# Designing a minibinder against thiamine S protein

A tyrosine on a beta strand marks this site on the thiamine S protein of Methanomicrobiaceae. Around it lie basic side chains, a hydrophobic patch and the protein's C-terminal tail.

Target sequence: MRIKIKFYARFQEYFGSEIIKEIDNNSTDTLKSIAKSVTEDNPEGQAFIFDDAGNFYDYVILMKNGERIYSDDADEISAEDGDEIRIFPPVSGG

Starting binder, 66 residues: SPSISVEEALRIMRAVEKENPGLMADEALSAAVRRGLIDKEAVLDMTADELDDLYNSFDDWVKANQ

Predicted complex (target, then binder):
Amino acid sequence: MRIKIKFYARFQEYFGSEIIKEIDNNSTDTLKSIAKSVTEDNPEGQAFIFDDAGNFYDYVILMKNGERIYSDDADEISAEDGDEIRIFPPVSGG
Amino acid sequence: SPSISVEEALRIMRAVEKENPGLMADEALSAAVRRGLIDKEAVLDMTADELDDLYNSFDDWVKANQ
């Protein structure tokens, strides 16, 4: 199966604008596990997305196919063929 | 519930960048939120396509004005 991951602003400096991840069709990889896999080669950039426990920071804006996904849900949602995951940097100020 | 258009958010972010040149889209947006110029909840309510347009348009504008 084929998953598209898009990055924005400062995340593009670490990962580029887009990564295509190909995984086995029988995979049960979650949105969290896929995002960790595509960012693991850049630990400096990865540290801006995931906290010490390995969860998305709550203030990172994560979307699947245009739907906002919150950190608590990201390790329970399986990836599907053709999924588009968008990862926006945190918005500070609150 | 607050709302903001991409065009209005861009205008505010560009004004913030002019005051402190060299900001990326996330930095300019965060500064605008900290200053109360953009409501944080309005940003969190934007669609994926709106946020994509906002971030990429701002960064493209910065490159064009260097």

At the start, binder helix 4 lay across that tyrosine, Y8, and the target's K6, R86 and F88, while helix 2 ran from the target's R10 along the tail. All structures and outcomes here were computed, and none was measured. Each round began from the best design so far and was compared with it. Mutations are always in the binder.

Round 1. D26V replaced a helix 2 aspartate that packed against the target's A9, R10 and P89. Predicted binding was greatly reduced, and no reliable complex emerged. A carboxylate probably suits the space beside positively charged R10 better than a branched hydrocarbon does.

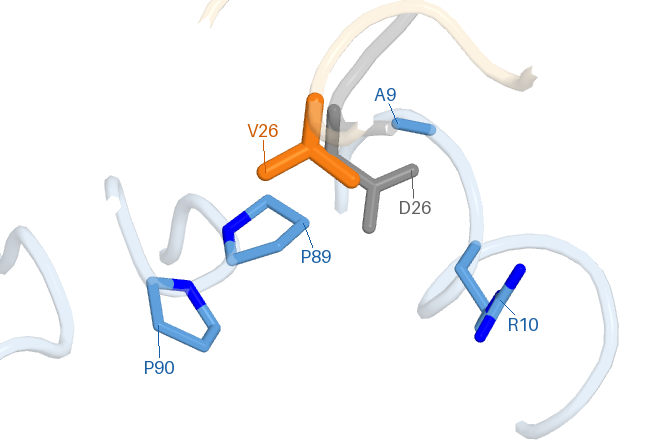
D26V near target A9, R10, P89 and P90, with the old side chain gray, the new one orange and target residues blue. Only one of the repeated predictions is pictured each time, with dashes for its possible hydrogen bonds; some don't hold up in repeat predictions, and the text doesn't count them.

Round 2. L44D, M46Y and L51F came together. L44 had grazed the target's I61 and R68, M46 had grazed M63, and L51 in helix 4 had rested on F88. Predicted binding was essentially unchanged, and the mutations were not kept. F51 reached I61 and M63 as well as F88, but D44 held no contact, Y46 still only brushed M63, and binder Y55 lost A9. Gains and losses may have cancelled.

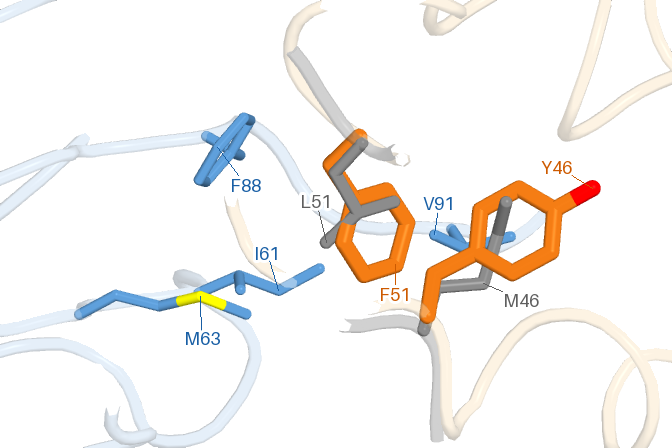
L51F and M46Y with target I61, M63, F88 and V91.

Round 3. D26E lengthened the acid beside target R10, S30L removed a hydrogen bond to the backbone of target S92, and L51G stripped the side chain from target F88. The variant ranked far worse and could not be placed with confidence. Glycine likely left a hydrophobic gap, though any of the three could have been responsible.

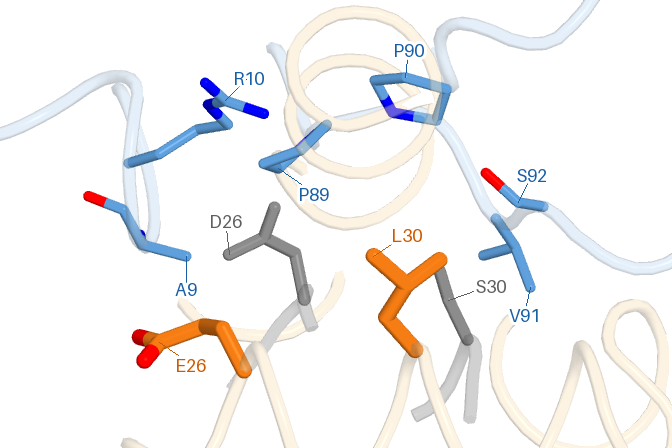
D26E and S30L, overlaid on the earlier pose, with target A9, R10 and P89 to S92.

Round 4. L51I reshaped the side chain on target F88, and D59E extended one that skimmed target A9. Predicted affinity was much lower, with no dependable pose. Isoleucine branches close to the backbone and may fit this helical position poorly, but it was not tested alone.

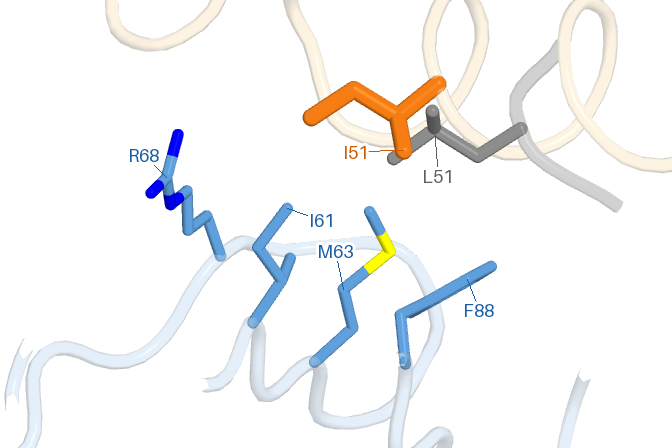
L51I among target I61, M63, R68 and F88.

Round 5. L51I was paired with Y55F, which took the hydroxyl off a ring nestled against target Y8, A9, F88 and P89. This ranked far worse, again without a convincing complex. The shared isoleucine became more suspect, leaving the hydroxyl's role unresolved.

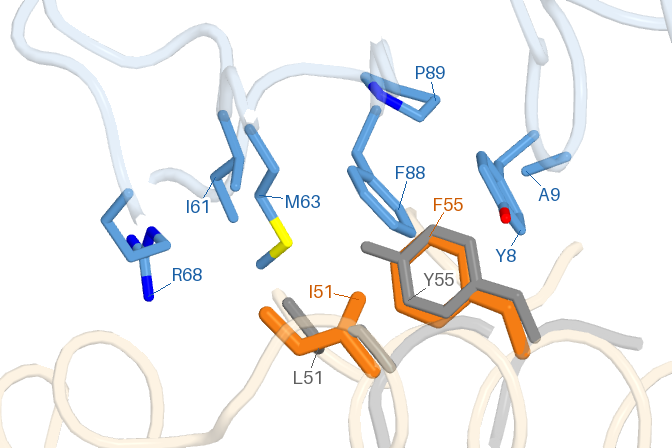
Y55F and L51I with target Y8, A9, I61, M63, F88 and P89.

Round 6. Y55W alone enlarged the ring on target Y8, A9, F88 and P89. Predicted binding was reduced. W55 retained only Y8 and P89, and binder D52 lost its salt bridge to R86, although D26 gained one to R10. The indole was probably too bulky to sit as tyrosine had.

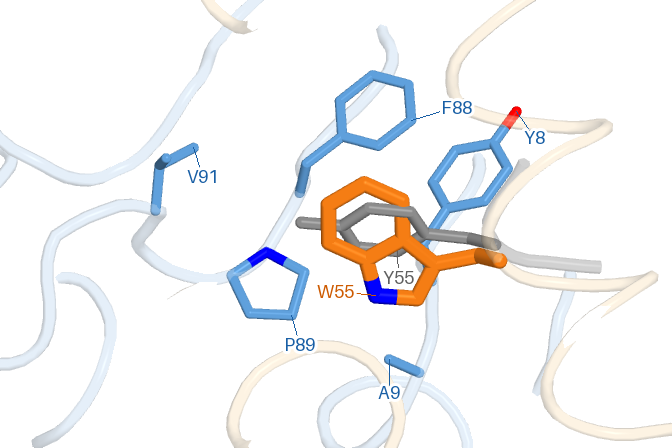
Y55W beside target Y8, A9, F88 and P89.

Round 7. M24W changed a loop residue lying on target A9, R10 and E13, while L29Y and L51V changed those on target V91 and F88. The design ranked worse. W24 added Q12 and a hydrogen bond to E13, Y29 stayed on V91, and V51 touched I61, M63 and F88. Elsewhere D26 bridged to R10, but the D52 bridge to K6 disappeared, as did packing by V33 on V91 and A48 on R86. The new contacts may have shifted the binder at the expense of existing ones.

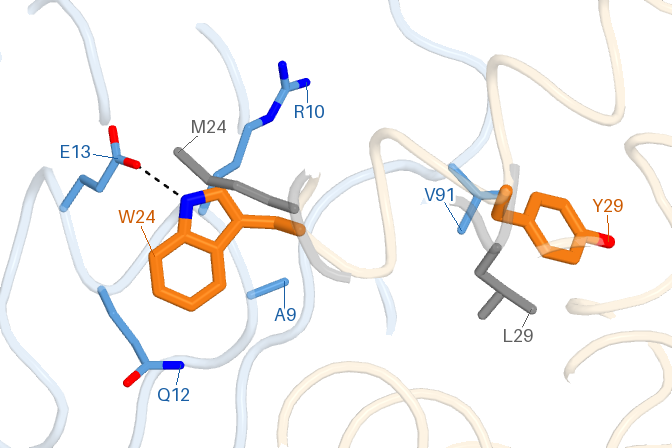
M24W and L29Y with target A9, R10, Q12, E13 and V91.

Round 8. D49A removed a salt bridge to target R86, L51F enlarged the residue on F88, and Y55D put an acid in place of the ring on Y8 and P89. Predicted affinity was far lower, and the binder found no trustworthy position. Since F51 had been tolerated in round 2, the lost ring and bridge were the likelier causes.

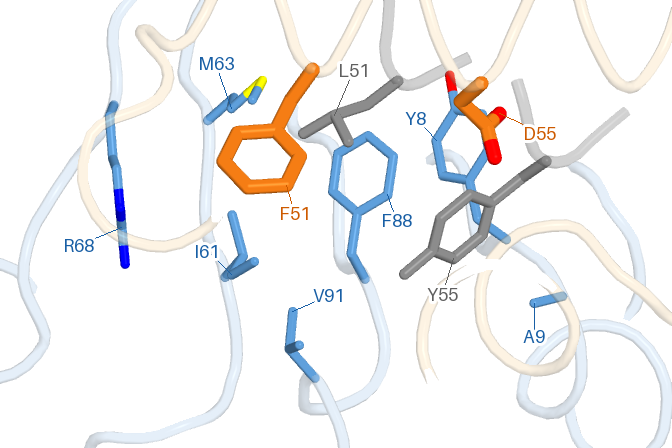
Y55D and L51F with target Y8, A9, I61, M63 and F88.

Round 9. M24R and L29K placed positive charges where the binder had touched target A9, R10, E13 and V91, and L51I altered the contact with F88. The variant ranked far worse, with no credible pose. Repulsion from R10 or charge against V91 could have contributed, but every variant containing I51 had fared this way.

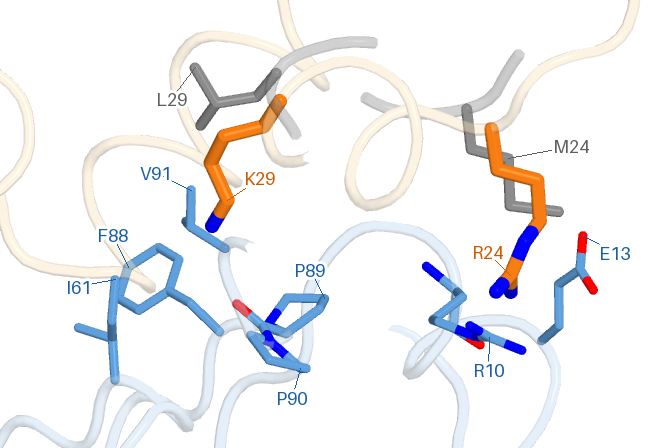
M24R and L29K, superposed on the earlier pose, with target R10, E13, F88 and V91.

Round 10. A48S, D49L and D59W all fell in helix 4. A48 had packed on target M63, G66 and R86, with a backbone hydrogen bond to R86. D49 had formed a salt bridge with R86, and D59 had skimmed A9. Predicted binding was reduced. S48 still hydrogen-bonded to R86, but L49 hardly reached it, W59 had no lasting partner, and Y55 slipped off F88. Losing the acid plausibly outweighed a new bridge from D26 to R10.

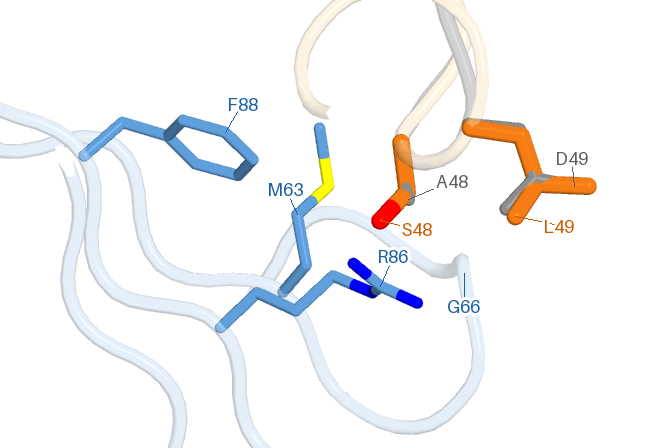
A48S and D49L facing target M63, G66, R86 and F88.

Round 11. K40F replaced a helix 3 lysine that grazed target V91, and L51F changed the residue on F88. D52E lengthened an acid that bridged to target K6 and R86 and both packed on and hydrogen-bonded to Y8. The combination ranked worse. E52 kept those interactions, F51 added I61, D26 bridged to R10, and F40 settled on V91 as binder V33 left it. F40 may have crowded the tail, but the contacts gave no clear explanation.

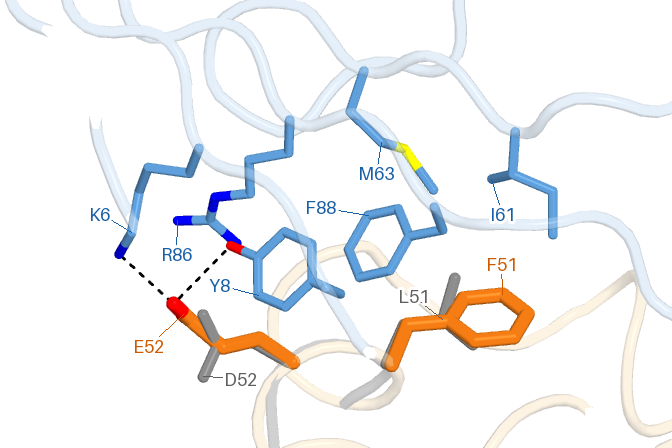
D52E and L51F with target K6, Y8, I61, M63, R86 and F88.

Round 12. D26Q and D52N neutralized the acids facing target R10, K6 and R86, while V43D added one at the edge of target V91. Predicted affinity was much lower, and no well-defined complex formed. The changes likely undid charge pairing and put a carboxylate near a nonpolar surface.

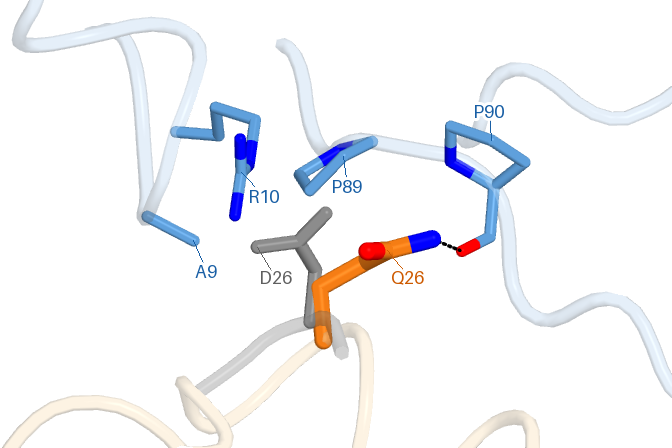
D26Q next to target A9, R10, P89 and P90.

Round 13. N56I replaced a helix 4 asparagine in faint contact with target Y8 and Q12. Predicted binding was reduced, even though I56 packed on Y8 and D26 bridged to R10. The contacts did not account for this, though a polar group may suit the rim near Q12.

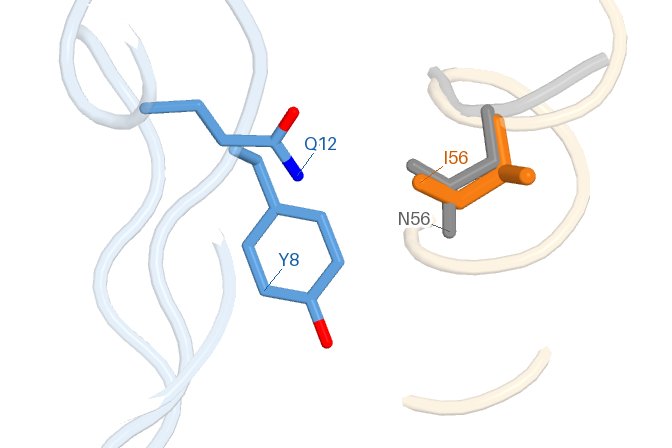
N56I with target Y8 and Q12.

Round 14. D52E was tried alone, at the position engaging target K6, Y8 and R86. Predicted binding was improved, and this became the best design so far. The partners stayed the same, so the extra methylene may have let the carboxylate reach them with less strain. In hindsight, the setback in round 11 probably came from the accompanying mutations.

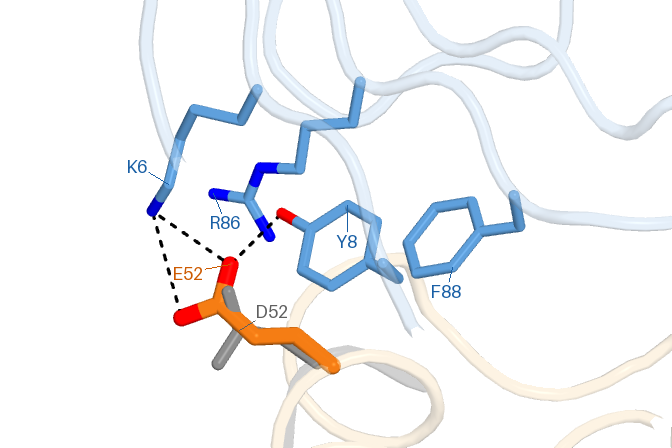
D52E amid target K6, Y8, R86 and F88.

Round 15. S30A removed the hydroxyl bonded to the backbone of target S92, and E50Q neutralized a helix 4 residue with no regular target contact. The design ranked better, and both mutations were carried forward with E52. A30 still packed on S92, binder K40 gained a hydrogen bond to S92, and L44 took up contact with V91 as V33 lost it. The tail may have settled more favorably toward helix 3, though neither mutation could be credited alone.

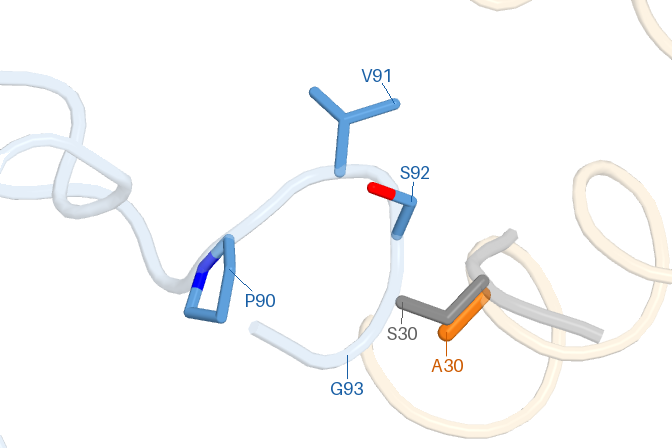
S30A alongside target P90, V91, S92 and G93.

Round 16. S3T near the N-terminus, E17R in helix 1 and S57G in helix 4 changed residues with no steady hold on the target. Predicted affinity was higher, and all three were kept. The new residues also stayed clear of the target, while binder M24 lost A9 and L51 lost I61. The contacts did not explain the gain, which may have come through the binder's own fold.

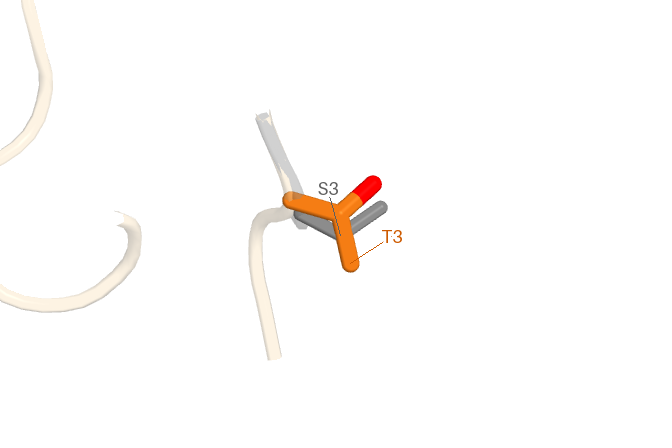
S3T, with no target residue near enough to be drawn.

The best design overall carried S3T, E17R, S30A, E50Q, D52E and S57G. It ranked far better than the start and had a confidently predicted interface.

Final sequence: SPTISVEEALRIMRAVRKENPGLMADEALAAAVRRGLIDKEAVLDMTADQLEDLYNGFDDWVKANQ

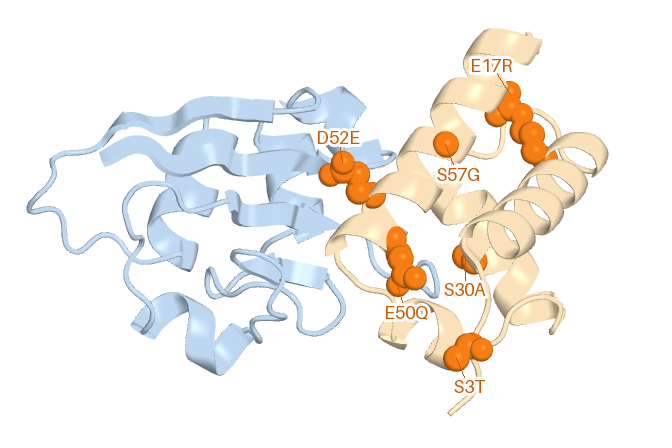
The final complex, with the target pale blue, the binder pale orange and side chains that differ from the start as orange spheres.

The predictions favored acids opposite the target's basic residues: glutamate at binder position 52 for K6, R86 and Y8, aspartate at 49 for R86, and aspartate at 26 for R10, which E27 also bridged in the final model. They favored tyrosine at 55 against Y8, A9, F88 and P89, leucine at 51 on F88, and asparagine at 56, which ended up hydrogen-bonded to Q12. Alanines at 48 and 30 fitted against M63 and S92, M24 covered R10 and E13, and K40, V43 and L44 held V91. The clearest substitutions to avoid were valine at 26, tryptophan at 55 and isoleucine at 56. Combinations that removed interface acids or put isoleucine, valine or glycine at 51 also ranked worse, and added hydrophobic contact did not by itself signal better predicted binding.